The target was a DUF2487 domain-containing protein from Bacilli.

Target sequence: MNWTAKDLDTYLQQTEYIDTLLVPLVKVETDLDKMKNGASSTDFLMNLTMFIETQFKGRMVLVPPFSYTPSVDLAQMGRTWSEDLSRMPFKHIFFLTTDPAWTSTELAGEVIWLPAIPLESMDAKLRQSILEDQLRQLVPKFSAAWAGQ

Starting minibinder: MSKEEQLLEVLKQRRKLWDSVVYGIDDDDDDDSLSGFDWLANLARRPPRPFNAAQRAEHDALTQRMMDLLNQ

Co-folded model of the target and the binder:
Amino acid sequence: MNWTAKDLDTYLQQTEYIDTLLVPLVKVETDLDKMKNGASSTDFLMNLTMFIETQFKGRMVLVPPFSYTPSVDLAQMGRTWSEDLSRMPFKHIFFLTTDPAWTSTELAGEVIWLPAIPLESMDAKLRQSILEDQLRQLVPKFSAAWAGQ
Amino acid sequence: MSKEEQLLEVLKQRRKLWDSVVYGIDDDDDDDSLSGFDWLANLARRPPRPFNAAQRAEHDALTQRMMDLLNQ
């Protein structure tokens, strides 16, 4: 499911089956020297999370990216987001990010860190192959969570 | 081989190693026509197996090769 009113109409009728939230965490770089690499990292993350949602459409809801700037206190912001998301009926929450700072920050869900890959410079065949490769690495994490219920 | 062809070959080797170890799939099928839904759904039903140290090292080397090609 995507975060649209139309898809959420379907979700609200199937909440016992659509039990997984997919949350992209996007750093918006404010340093001119870092902006292009930051945008490339965001492009990778958004393409990957949209690809994951497509593969698991009957079980996942992809939310809009949770975005932040470099000076934000991640521990405080992460706590606030975790409290709010815990009010939702999702059994499983996966946070996907290219920012390694989240690997040492507490969140109410599983944090998946991935190094960014610059997909925007690639043709469609190579882009697809990379997305499939990255998702293949993630399937055990989804599978383990879903098997444990 | 072009950079793109080298990347596709590394990705194929990473896939074969991962599938053989983590999912216990040893066949060399040239079935590139698999739909992402069918293949991924089948993988999600299988209990994953861990890498041993040698397999982890091989996978890490393929990862490094991929990253080196991406940075050229």

All structures, and all verdicts on whether a change strengthened, weakened or maintained binding, were computed rather than measured.

## Mutant 1: M66K

M66K, in the binder's third helix, was strongly favored by the calculation. The methionine had only grazed the target's I117, D133 and Q134, whereas the lysine formed a salt bridge with D133. The binder's R14 already paired with that aspartate, and a second positive charge probably suited the spot better than a loosely placed hydrophobic side chain. This mutant became the template, the design on which further changes were made.

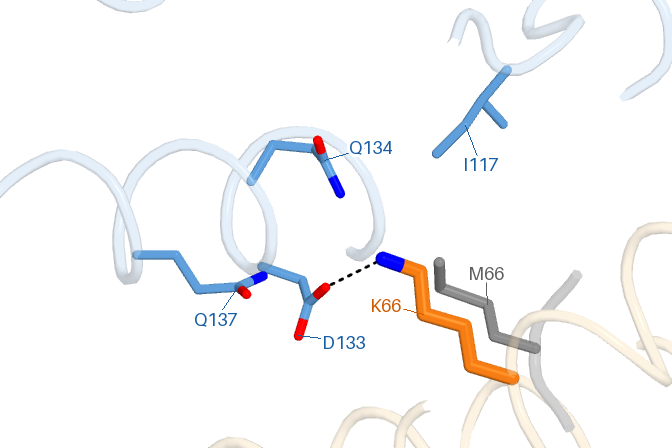
M66K beside target I117, D133, Q134 and Q137, with the old side chain in gray, the new one in orange and target residues in blue. The close-ups each come from a single predicted structure, whose polar contacts are dashed; the text follows the consensus of the predictions, so the two can differ.

## Mutant 2: W18T and S35E

Combining W18T in the first helix with S35E in the following loop gave a mutant superior by the score. The tryptophan had lain against target R136, Q137 and P140 and hydrogen-bonded to the R136 backbone, while the threonine hardly reached the target. Position 35 had no lasting contact in either form. Elsewhere, binder L34 gained contact with target F51 and a backbone hydrogen bond to E132, so the benefit may have been indirect. Neither change could be credited alone, and both entered the template.

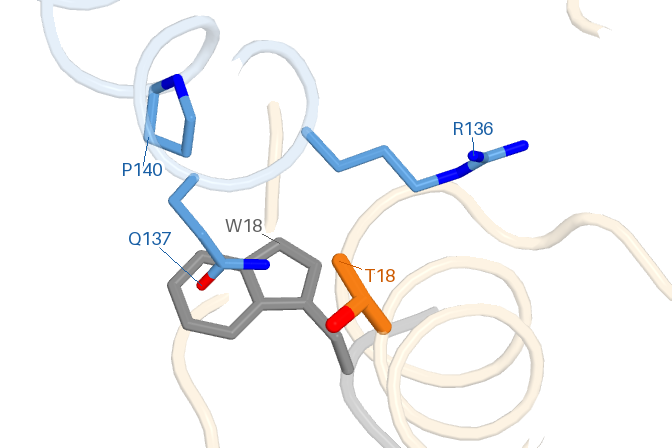
W18T with target R136, Q137 and P140.

## Mutant 3: T18Q

T18Q was predicted to impair binding severely. Reaching farther than threonine, the glutamine rested on target R136 and hydrogen-bonded to its backbone, as tryptophan once had. However, the binder shifted, and its L34 lost contact with target F51 and the hydrogen bond to E132. The local gain apparently did not repay the rearrangement, and T18 stayed.

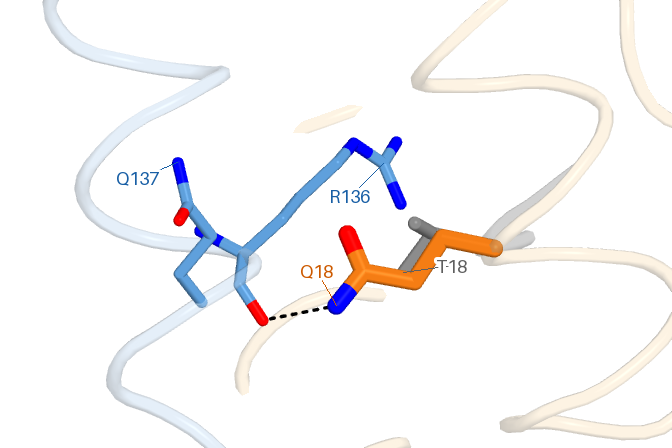
T18Q with target R136 and Q137.

## Mutant 4: R15Y and L70W

The pair R15Y and L70W, in the first and third helices, was far inferior by the score. In the template, R15 lay against target R136 despite their like charges, and L70 touched target I117. The mutant could not be placed reliably on the target, leaving no new contacts to interpret. Either aromatic ring might have been hard to accommodate, and neither was kept.

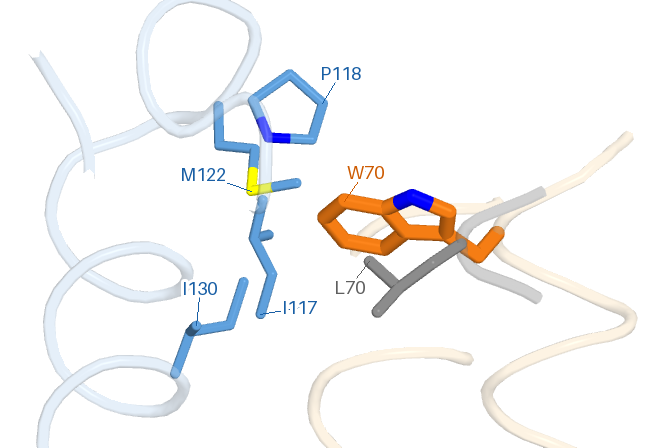
L70W with target I117, P118, M122 and I130.

## Mutant 5: T18N and L34F

T18N together with the loop change L34F was heavily disfavored by the calculation. Asparagine, like threonine, only brushed the target. At position 34, the leucine had nestled against target F51, E132 and R136, but the phenylalanine met Q128 instead, and the binder moved. The ring may have fitted the leucine's site poorly, though its effect could not be separated from that of T18N. Both changes were dropped.

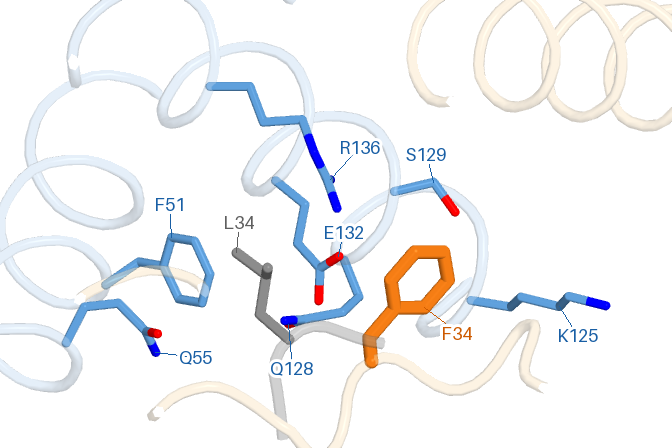
L34F with target residues including F51, Q128, E132 and R136.

## Mutant 6: L40F

In the second helix, L40F was predicted to be tolerated, leaving the design about level with the template. The leucine had contacted target F56 and R59, while the phenylalanine spread across F51, Q55, F56, E132, L135 and R136. Meanwhile, binder L34 lost its hold on target F51 and R136 and its hydrogen bond to E132. One hydrophobic residue seemed simply to have taken over another's surface. The template retained L40.

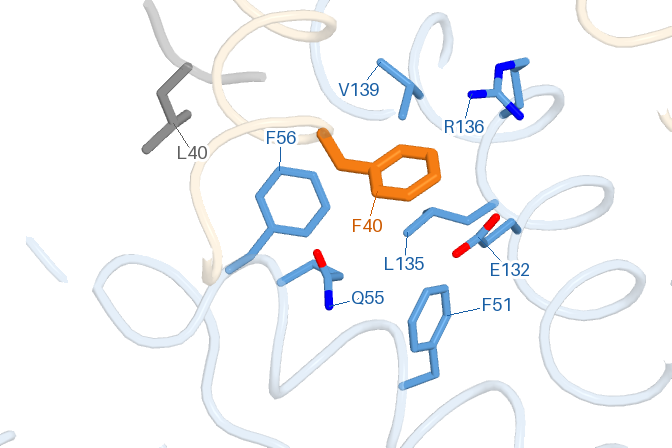
L40F with target residues including F51, F56, E132 and L135, the template overlaid on the mutant's pose.

## Mutant 7: D19Y

D19Y, in the first helix, was predicted to be highly damaging. The aspartate had formed a salt bridge with target R136. Tyrosine still touched that arginine but offered no negative charge, and binder W39 also lost contact with target Q55 and F56. This single change suggested that the charge pairing mattered beyond mere contact, and D19 was kept.

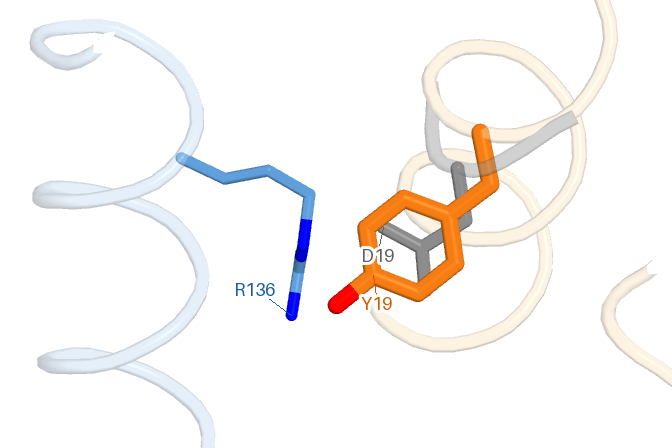
D19Y with target R136.

## Mutant 8: F37L and K66H

With F37L in the loop and K66H in the third helix, the design was much inferior by the score. F37 had barely reached target Q55, whereas the leucine settled against F51, Q55 and E132. The histidine exchanged the salt bridge to target D133 for contacts with P115 and I117 and a hydrogen bond to the A116 backbone. The binder shifted, pulling its L7 and L11 from their usual partners. Losing the lysine's charge was a plausible cause, given the M66K result, but F37L may have contributed. The template stood.

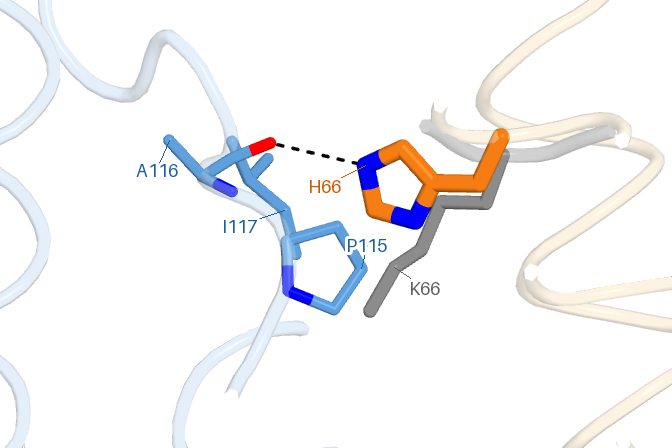
K66H with target P115, A116 and I117, the template overlaid on the mutant's pose.

## Mutant 9: R14Y and L40V

R14Y and L40V, made together, were strongly disfavored by the calculation. R14 had supplied the first helix's salt bridge to target D133, and L40 had rested on target F56 and R59. No trustworthy pose emerged for the mutant. Tyrosine cannot replace the charge and valine has less reach than leucine, so either could have been responsible. Neither was carried forward.

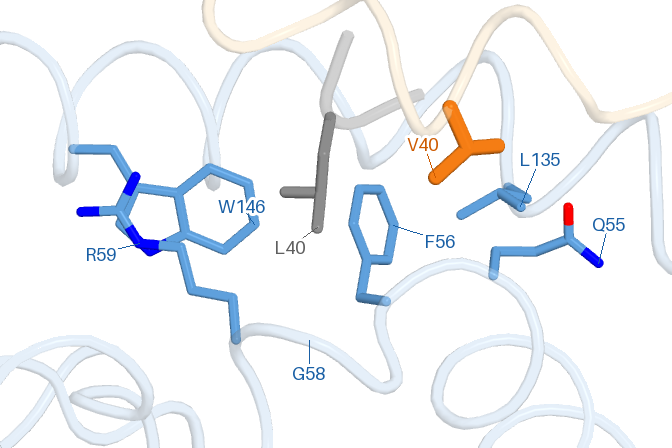
L40V with target residues including F56, G58, R59 and W146, the mutant overlaid on the template's pose.

## Mutant 10: L8R and L43K

L8R in the first helix and L43K in the second were predicted to impair binding greatly. L8 had lain against target K125 and L126. The arginine kept the L126 contact and found a salt bridge with target D123, but also brought its charge close to K125. L43 had covered target V139, S143 and W146, whereas the lysine made no stable contact. The new salt bridge apparently could not offset the repulsion and lost hydrophobic packing, and both leucines stayed.

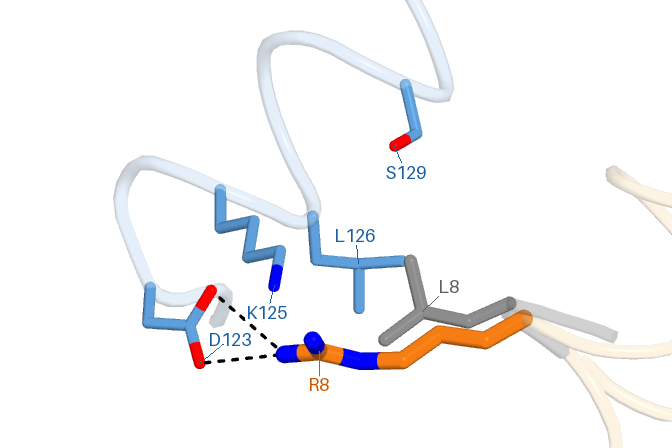
L8R with target D123, K125, L126 and S129.

## Mutant 11: E4S and L11S

Two changes in the first helix, E4S and L11S, left the design far inferior by the score. E4 had sat near the like charge of target D123, while L11 had fitted against target S129, I130 and D133. The mutant's placement was too uncertain to read. Since removing a repulsion would ordinarily help, the missing leucine was the likelier cause, although it was not tested alone. The template was unchanged.

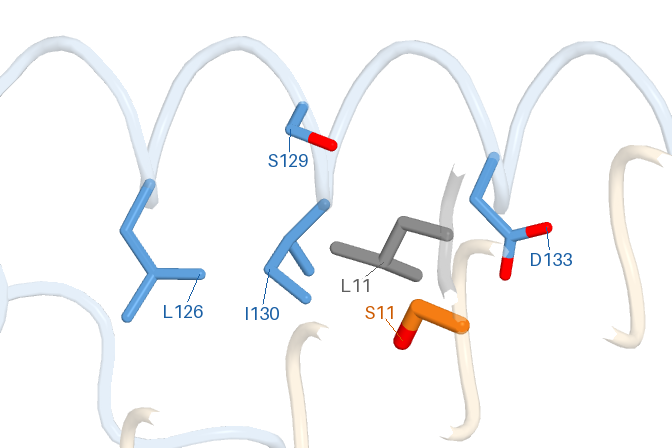
L11S with target L126, S129, I130 and D133.

## Mutant 12: R14K and W39V

R14K with W39V was predicted to be damaging. The lysine preserved the salt bridge to target D133. In the second helix, however, the tryptophan had spanned target Q55, F56, L135, R136 and V139, and the valine held on to none of them. The binder shifted, with its L40 moving onto target F51, Q55 and E132. Loss of the broad ring probably mattered more than the conservative change at position 14, and neither was adopted.

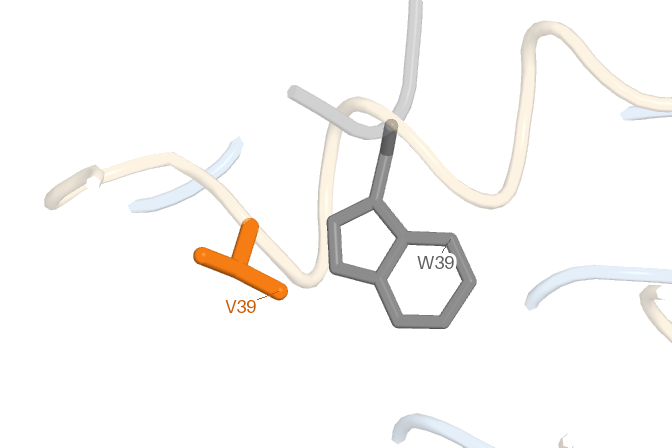
W39V, the template overlaid on the mutant's pose, with no target residue near enough to draw.

## Mutant 13: S33K

The loop change S33K was disfavored by the calculation. The serine had only skimmed target E132, and the lysine found no steady partner despite that nearby negative charge. Its neighbor in the binder, L34, lost contact with target F51 and the backbone hydrogen bond to E132, which hinted at a disturbed loop. S33 remained in the template.

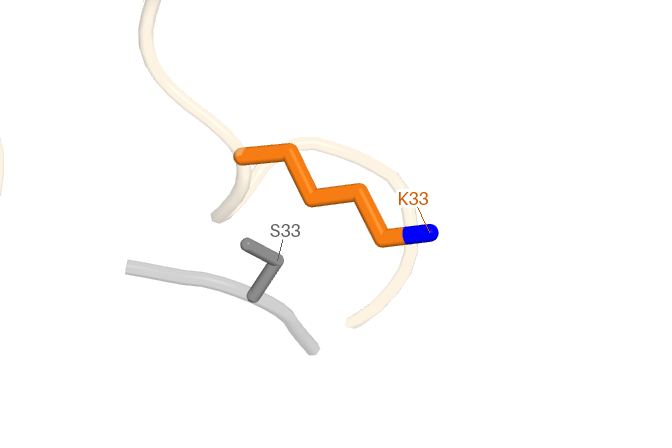
S33K, the template overlaid on the mutant's pose, with no target residue close enough to show.

## Mutant 14: Y23E

Y23E, in the first helix, was predicted to be very damaging. The tyrosine had hydrogen-bonded to the backbone of target R136 and leaned on V139, while the glutamate made no lasting contact. The binder changed position, and its L34 again came away from target F51. The site appeared to need tyrosine's combination of a ring and a hydrogen bond donor, so the template kept Y23.

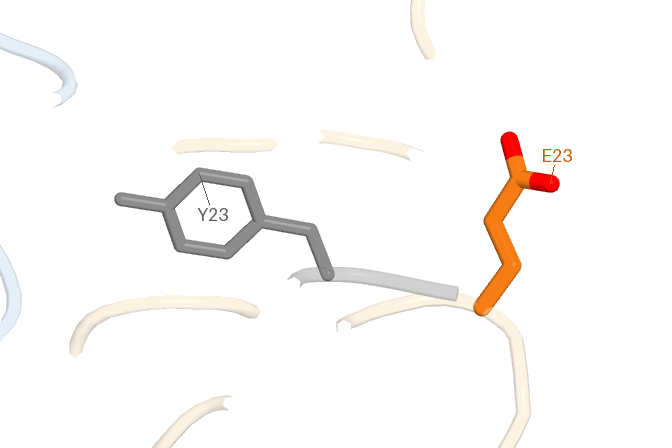
Y23E, the template overlaid on the mutant's pose, with no target residue within drawing range.

## Mutant 15: S20R and D32A

S20R in the first helix and D32A in the loop were predicted to improve binding greatly. Direct contacts did not explain this. Position 20 had no steady target partner before or after, and position 32 went from grazing target E132 and R136 to grazing only E132. Elsewhere, binder Y23 gained contact with target P140 and binder W39 a hydrogen bond to target Q55, while binder H59 lost one to target Q137. Both changes joined the template, their separate contributions unknown.

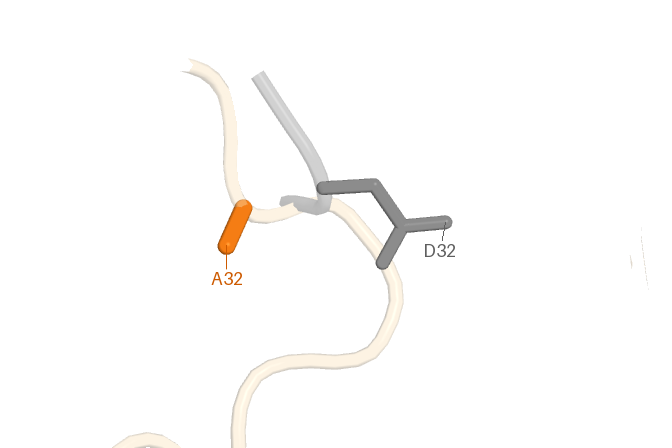
D32A, with no target residue near enough to draw.

## Mutant 16: L11K and S33T

The mutant carrying L11K and S33T was far inferior by the score. L11 had been seated against target S129, I130 and D133, whereas S33 had scarcely touched target E132. As with the earlier mutant containing L11S, no dependable pose was found. Both results pointed to a need for a hydrophobic side chain at position 11, although each involved a second change. The pair was not kept.

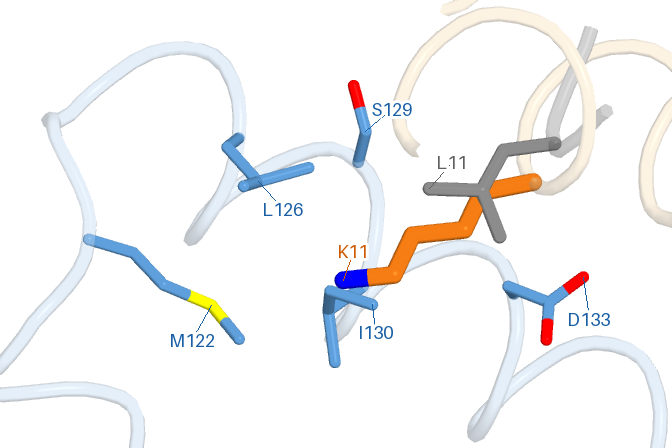
L11K with target M122, L126, S129, I130 and D133, the mutant overlaid on the template's pose.

## The overall best and what the target wants

Mutant 15 was the best design, far superior to the start by the score. It carried W18T, S20R, D32A, S35E and M66K.

Final sequence: MSKEEQLLEVLKQRRKLTDRVVYGIDDDDDDASLEGFDWLANLARRPPRPFNAAQRAEHDALTQRKMDLLNQ

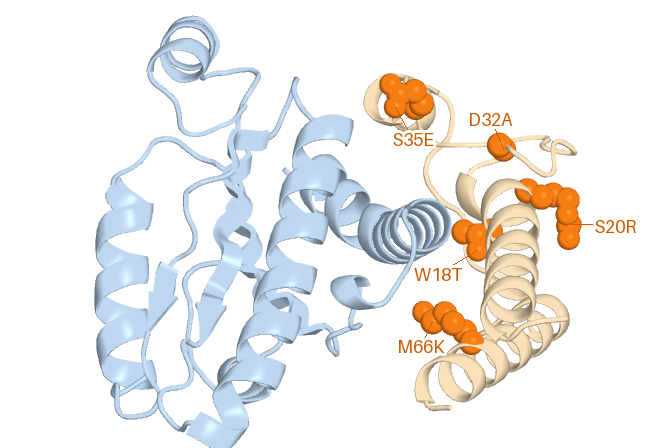
The final complex, with the target in pale blue, the binder in pale orange and side chains that differ from the start as orange spheres.

The predictions favored a binder that combined hydrophobic packing with matched charges. Leucines at binder positions 7, 8 and 11 covered the target surface around L126 and I130, and binder L70 met target I117. Target D133 was best served by positive side chains at positions 14 and 66, and target R136 by an aspartate at 19 and a tyrosine at 23 that bonded to its backbone.

Across the target's F51, F56, V139 and W146 surface, the calculations favored leucine at binder position 34, a large aromatic ring at 39, leucine or phenylalanine at 40, and leucine at 43. The changes at 18, 20, 32 and 35 were favored in pairs and made little direct contact.

The predictions argued against putting polar or charged residues in place of the interface leucines, shrinking W39, removing the salt bridges or unsettling the loop around L34, though several of these warnings rested on double changes. New contacts alone were a poor guide, since mutants that gained them while shifting the binder's pose were consistently disfavored.